# Side-chain changes in a minibinder against a cupin domain

The target was a cupin domain-containing protein from Actinomycetes.

Target sequence: MRVLNRTDLPMAIEDGGVEFRTDPFGENSIAWVRLPAGADLRPGLTGLPGDLCQCPHWGYMISGRLVMHTKDGDSTYEAGQAFYWAPGHAPEALEDCEYVDVSPSAELGAVVRHLQGGAA

Starting binder sequence: QHSSGSSPESDRLFAEAMRDMEELAREFKAKPNPTRDDYDRLLMSILENAGDAQPKMTDEQLEKFMARFAEVMEEALRLVRAAEAAAAQ

Backbone model:
Amino acid sequence: MRVLNRTDLPMAIEDGGVEFRTDPFGENSIAWVRLPAGADLRPGLTGLPGDLCQCPHWGYMISGRLVMHTKDGDSTYEAGQAFYWAPGHAPEALEDCEYVDVSPSAELGAVVRHLQGGAA
Amino acid sequence: QHSSGSSPESDRLFAEAMRDMEELAREFKAKPNPTRDDYDRLLMSILENAGDAQPKMTDEQLEKFMARFAEVMEEALRLVRAAEAAAAQ
Repeated sequence: MRVLNRTDLPMAIEDGGVEFRTDPFGENSIAWVRLPAGADLRPGLTGLPGDLCQCPHWGYMISGRLVMHTKDGDSTYEAGQAFYWAPGHAPEALEDCEYVDVSPSAELGAVVRHLQGGAA
Repeated sequence: QHSSGSSPESDRLFAEAMRDMEELAREFKAKPNPTRDDYDRLLMSILENAGDAQPKMTDEQLEKFMARFAEVMEEALRLVRAAEAAAAQ
């Protein structure tokens, strides 16, 4: 399938200004994410292994700044950086953020279903 | 790992991902009036084209890919902003 516009991607999570759009392609999924300043995904990830997202992501920060929380410490990511987020991470937006990533579909699906249950 | 011994498969997938990205960047730079939609499509195309290759790249290959990817996207953003500024005059 060819490249899609952001709005062609189905909205999987829309809550409190958080927008998480995702669609599979083959065994991977692309995700387009917007997090408002102050959004912190750690509470929603509670109950997953390690209380963190174990699905690896790799992609690009379009705008804003976020802190990535891990058991080994925190790192900051900002607009203009490509990234690889290894298993065991949780983002917290320091500013309104926008990023796009690719993830394994099965692992991502499990995390999204968990967040949807918590969001409900 | 610290050997130079990547596999033939990882080398091929890395080379393909790099070539695809450079072709997309060249096509983007040829646009006379690039838009934010063009930027978004470039970003998604690079990620989608490299999706199957990424898990098979060595750490060194991934680092090289991601460094070039960031450069391509920063240049694309500059071109879009320049086009937007010209249209606002």

All structures and effects on binding described here were computed rather than measured.

## Helix 2 and the target's strands

In the first trial, upon changing the binder's Asp52 to Gln, the complex was predicted to form far less readily. Asp52, on helix 2, had made a hydrogen bond to the target's Asn28, which the glutamine only grazed. The longer, neutral side chain probably could not reproduce that bond's geometry. The starting design remained the parent, the design on which the next change was made.

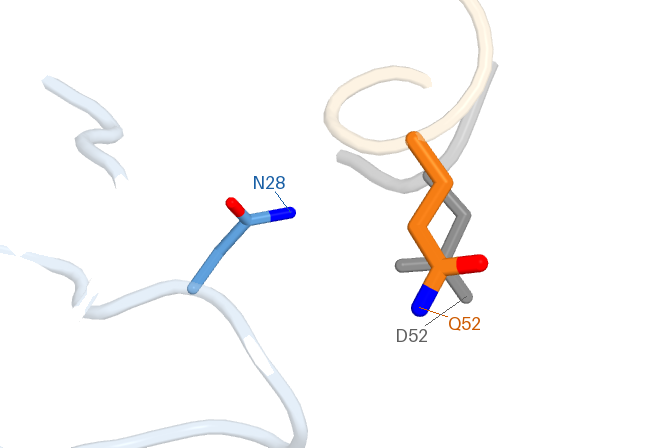
Asp52 to Gln beside the target's Asn28, with the old side chain in gray, the new one in orange and target residues in blue. The close-ups each come from a single predicted structure, whose polar contacts are dashed; the discussion ignores those that don't recur across predictions.

The trial of Ala50 to Tyr ranked far below the parent in the model. Like alanine, tyrosine lay against the target's Trp58, and it added a hydrogen bond to the target backbone at Phe83. However, the binder's Leu47 and Phe65 both lost contact with Trp58, suggesting that the large ring disturbed its neighbors' packing.

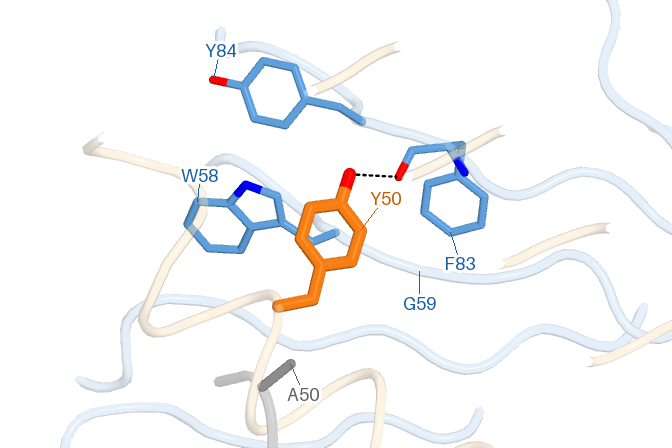
Ala50 to Tyr among the target's Trp58, Gly59, Phe83 and Tyr84.

Changing Leu43 to Ala was expected to make binding much weaker. Leucine had covered a hydrophobic patch formed by the target's Tyr60, Ile62 and Val100. With alanine, the binder could not be placed reliably, plausibly because a methyl group was too small to fill that space.

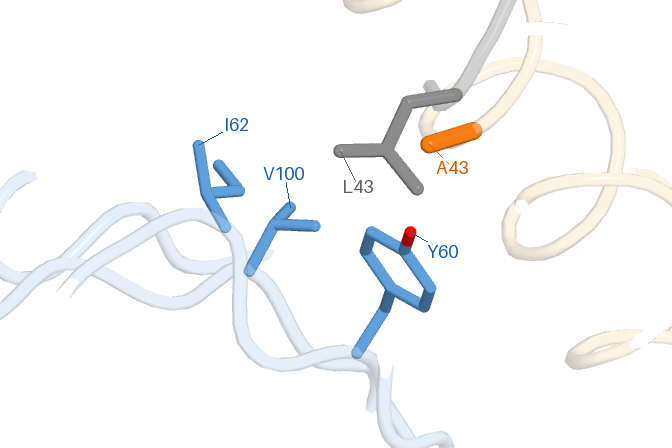
Leu43 to Ala with the target's Tyr60, Ile62 and Val100.

Upon changing Gly51 to Ala and Glu74 to Gln together, the complex was predicted to form far more readily. Gly51 had offered a backbone hydrogen bond to the target's Asn28, whereas alanine nestled against both Asn28 and Phe25. Alanine also generally stabilizes a helix better than glycine does. On helix 3, Glu74 had only skimmed the target's Tyr60 and Gly80, but glutamine, whose amide can donate a hydrogen bond, formed one with the Gly80 backbone. Neither change was tested alone, so the credit could not be divided. Both were carried into the new parent.

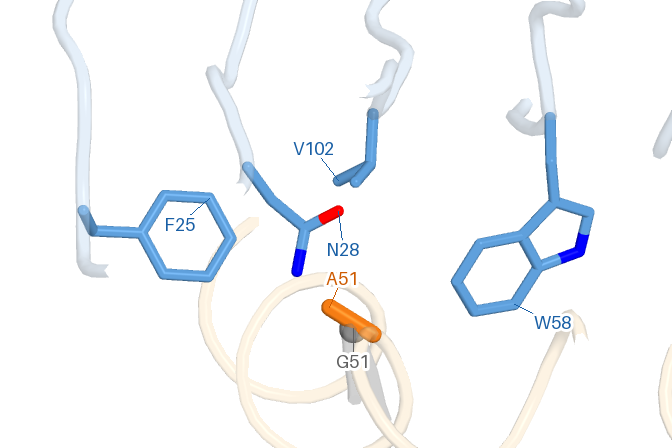
Gly51 to Ala among the target's Phe25, Asn28, Trp58 and Val102.

## The start and middle of helix 2

Compared with this parent, Arg36 to Pro was computed to be worse. Arginine had formed a salt bridge with the target's Glu98, while proline made no lasting contact with the target. Loss of the charge pair was the likely cost.

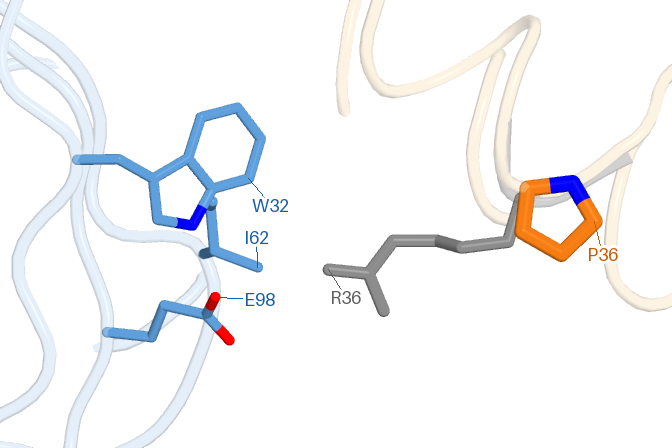
Arg36 to Pro near the target's Trp32, Ile62 and Glu98.

Changing Met44 to Tyr was expected to weaken binding. The flexible methionine had reached the target's Leu4, Asn5, Ile30 and Trp32. Tyrosine kept only Leu4 and Ile30, and the binder's Glu48 also lost its contact with Ile30. The rigid ring apparently fitted this site poorly and could not engage Trp32.

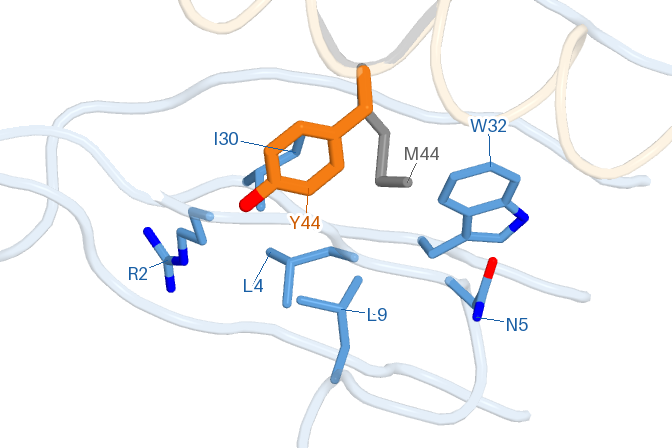
Met44 to Tyr with the target's Leu4, Asn5, Ile30 and Trp32.

With Tyr39 to Gln and Leu47 to Tyr combined, the modelled complex formed far less readily. Tyr39 had been at the fringe of the interface, whereas Leu47 had sat against the target's Trp58, Gly59, Val100 and Asp101. The variant had no dependable bound structure. Crowding at position 47 was a reasonable explanation, although the trial did not separate the changes.

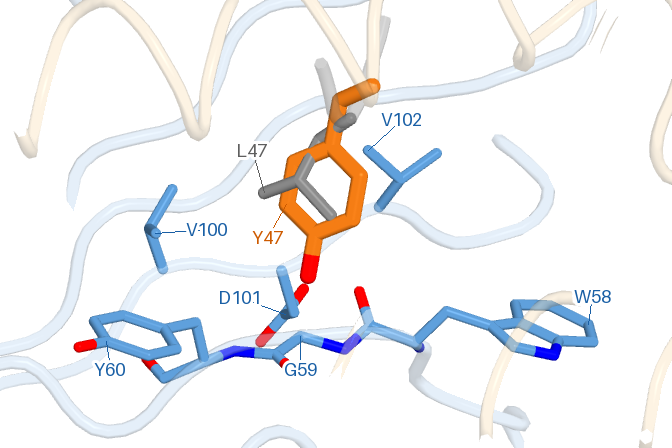
Leu47 to Tyr among the target's Trp58, Gly59, Val100 and Asp101.

## The face shared by helices 2 and 3

The pairing of Leu43 to Phe with Leu62 to Ile was predicted to be far worse than the parent. Leu43 had occupied the target's Tyr60, Ile62 and Val100 patch, and Leu62, on helix 3, had rested on the target's Tyr84. Although both replacements were hydrophobic, the binder's placement became uncertain. Shape therefore seemed to matter at one or both positions.

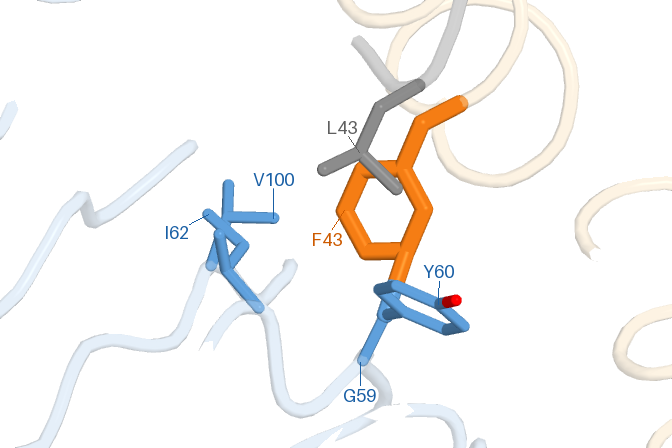
Leu43 to Phe with the target's Gly59, Tyr60, Ile62 and Val100.

Changing Asn49 to Ile was expected to weaken binding greatly. Asparagine had merely brushed the target's Met1, and isoleucine found no consistent partner, so the direct contacts did not explain the result. Packing did shift nearby: the binder's Leu47 left the target's Trp58 and Gly59 and met Ile30, hinting that the helix sat differently.

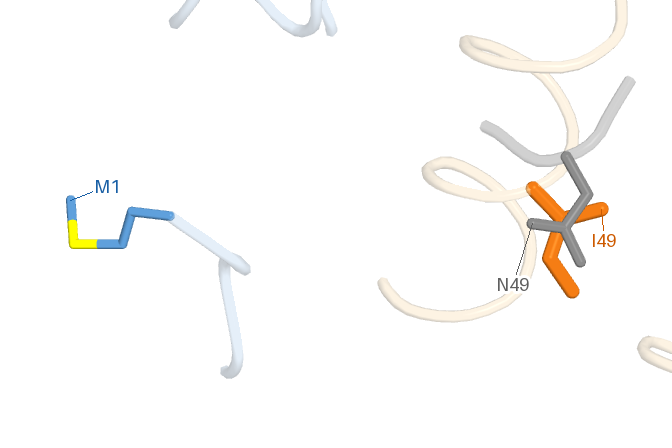
Asn49 to Ile near the target's Met1.

Upon changing Met66 to Val, the complex was predicted to form much less readily. From helix 3, methionine had stretched across the target's Trp58, Ala82, Phe83 and Tyr84. Valine retained only Ala82, its short, branched side chain apparently unable to reach the aromatic residues.

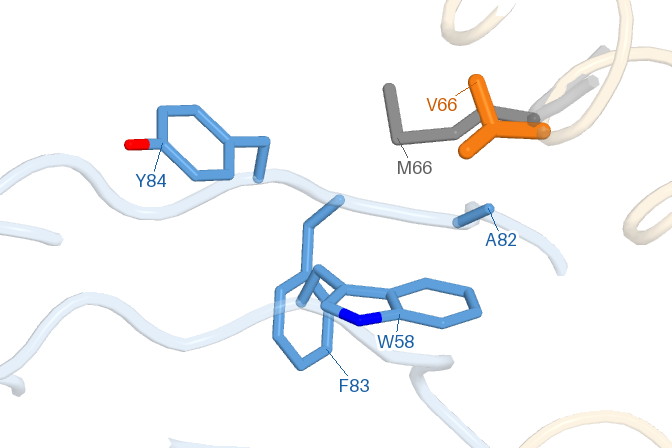
Met66 to Val among the target's Trp58, Ala82, Phe83 and Tyr84.

The trial of Glu48 to Met ranked above the parent in the model. Both side chains lay against the target's Phe25 and Ile30, so no new partner accounted for the gain. A nonpolar thioether probably suited these hydrophobic residues better than a carboxylate, which is costly to withdraw from water. This variant became the parent.

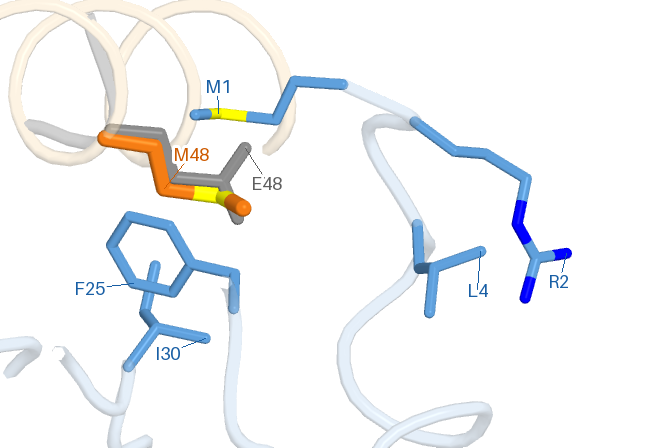
Glu48 to Met with the target's Leu4, Phe25 and Ile30.

Introducing Leu43 to Gly along with Phe69 to Ile was expected to make binding far weaker. In the parent, both residues had touched the target's Tyr60, with Phe69 also meeting Ala82. No trustworthy arrangement of the complex emerged. Removing the Leu43 side chain could have been sufficient, given the alanine result, but a contribution from position 69 could not be excluded.

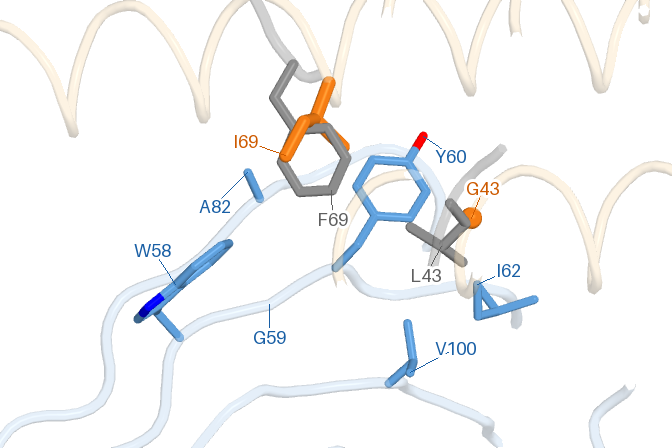
Leu43 to Gly and Phe69 to Ile around the target's Tyr60, Ile62, Ala82 and Val100.

## The ends of helix 2

Upon changing Gln54 to Phe, the modelled complex formed more readily. Glutamine had lain against the target's Trp58 and Tyr84, whereas phenylalanine bridged Trp58 and Val102. The binder's Pro55 and Leu62 also gained contact with Trp58, and its Ala51 with Val102, although its Leu47 lost Trp58 and its Met66 lost Tyr84. On balance, the aromatic ring seemed to complete a hydrophobic cluster. Phe54 was carried forward in the parent.

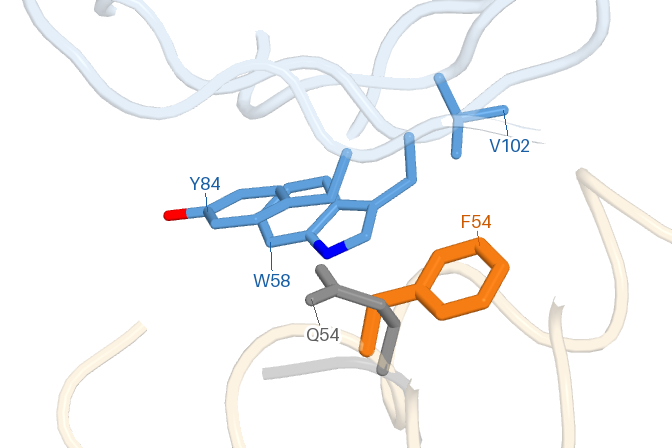
Gln54 to Phe beside the target's Trp58, Tyr84 and Val102.

Asp37 to Thr was computed to be about equivalent to the parent. Either side chain made only glancing contact with the target's Asn5, so there was probably little to gain or lose. The parent kept Asp37.

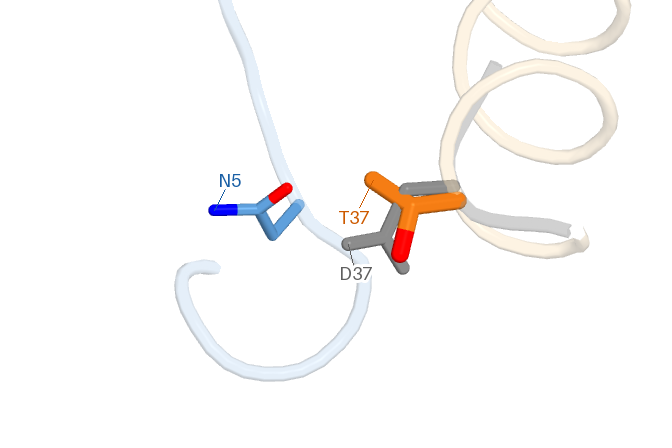
Asp37 to Thr near the target's Asn5.

Combining Arg36 to Trp with Phe54 to Val was expected to weaken binding. Tryptophan gave up the salt bridge to the target's Glu98 without finding a stable contact. Valine still touched the target's Trp58 but fell short of Val102, which the binder's Ala51 also lost. Either change could have contributed to the decline.

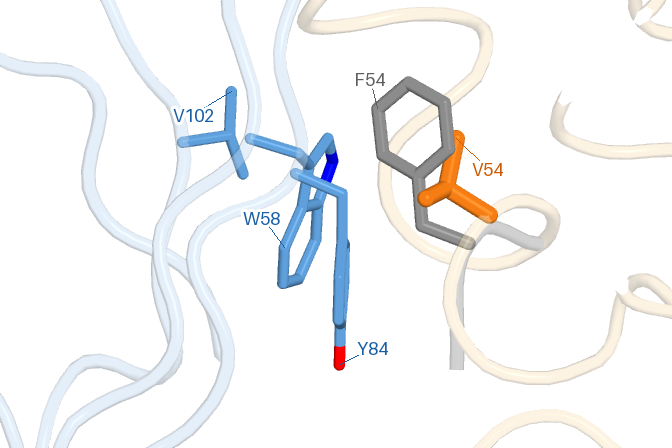
Phe54 to Val with the target's Trp58, Tyr84 and Val102.

## Beside the target's N-terminal loop

Upon changing Met44 to Glu, the complex was predicted to form about as readily as before. Glutamate let go of the target's Leu4 and Asn5 but stayed against Ile30 and Trp32, and it formed a hydrogen bond with Trp32. That bond may have offset the lost packing. The contrast with tyrosine suggested that flexibility and contact with Trp32 mattered more here than hydrophobicity alone. The parent retained Met44.

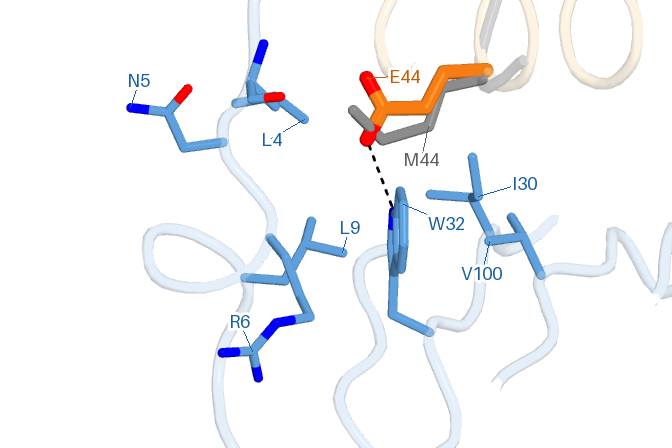
Met44 to Glu among the target's Leu4, Asn5, Ile30 and Trp32.

The trial of Arg41 to Gln with Phe69 to Leu came out roughly level with the parent in the model. Glutamine lost arginine's packing against the target's Val3 and its hydrogen bond to Asn5. On helix 3, leucine preserved phenylalanine's contacts with the target's Tyr60 and Ala82. Unless opposing effects cancelled, the loop contacts were dispensable and position 69 did not need a ring. Neither change was kept.

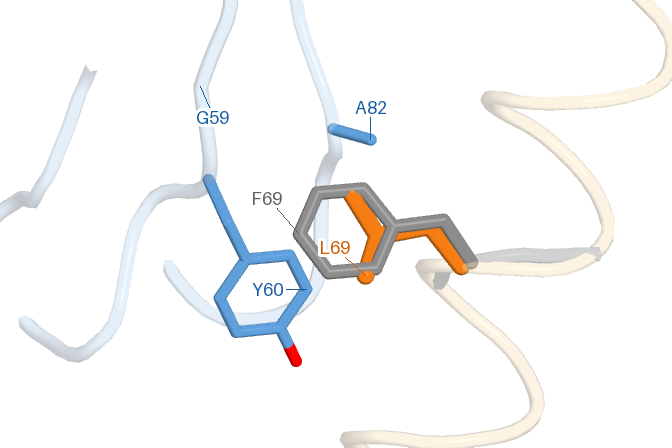
Phe69 to Leu beside the target's Gly59, Tyr60 and Ala82.

Changing Asp37 to Pro was expected to leave binding essentially unchanged. Aspartate had scarcely reached the target's Asn5, and proline made no persistent contact. Proline often disrupts helices, but it was probably tolerated here near the start of helix 2, where a backbone amide hydrogen is not needed for helical bonding. The parent stayed as it was.

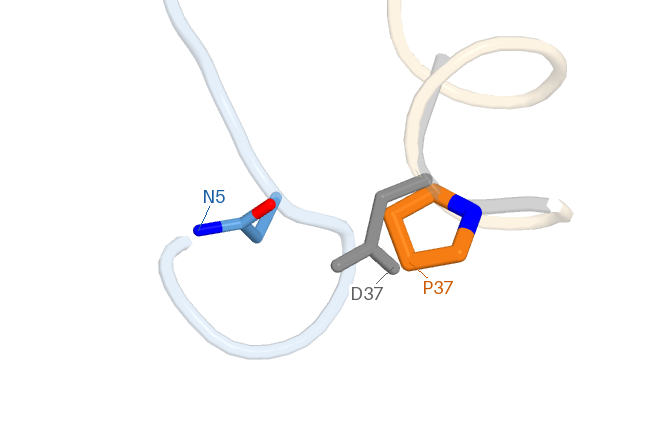
Asp37 to Pro near the target's Asn5.

## What the target wants from a binder

The best design overall carried Glu48 to Met, Gly51 to Ala, Gln54 to Phe and Glu74 to Gln. It ranked far above the starting design, and its interface was predicted with confidence.

Final binder sequence: QHSSGSSPESDRLFAEAMRDMEELAREFKAKPNPTRDDYDRLLMSILMNAADAFPKMTDEQLEKFMARFAEVMQEALRLVRAAEAAAAQ

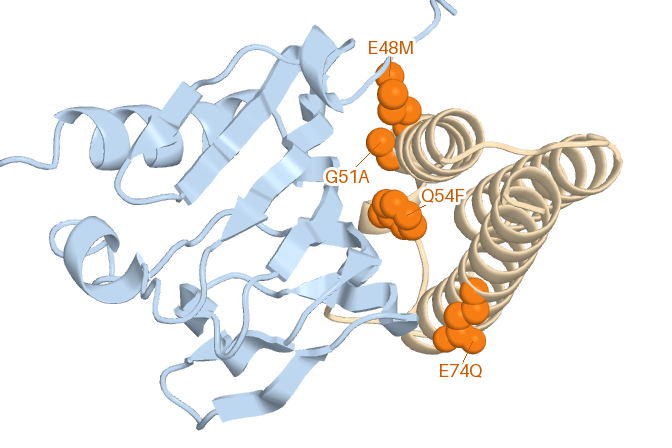
The final complex, with the target in pale blue, the binder in pale orange and side chains that differ from the start as orange spheres.

The predictions favored a closely fitted hydrophobic face laid across the target's strands. At its center were the binder's Leu43, against the target's Tyr60, Ile62 and Val100, and the binder's Leu47, against Gly59 and Val100 to Val102. A long, flexible methionine at binder position 66 reached the target's Trp58, Ala82 and Phe83.

Around this center, the predictions favored methionine at 48 for the target's Phe25 and Ile30, and phenylalanine at 54 for its Trp58 and Val102. Alanine at 51 and glutamine at 74 were favored as a pair. The preferred polar contacts joined the binder's Asp52 to the target's Asn28 and the binder's Arg36 to the target's Glu98. There was more freedom at binder position 37, at 44, where methionine or glutamate could engage the target's Trp32, and apparently at 41 and 69.

The predictions argued against shortening the binder's Leu43 or Met66, placing tyrosine at 44 or 50, or giving up the polar contacts of Arg36 and Asp52. Aromatic residues at 43 and 47 were also disfavored, though tested only alongside other changes. Isoleucine at 49 was strongly disfavored even though that position hardly met the target.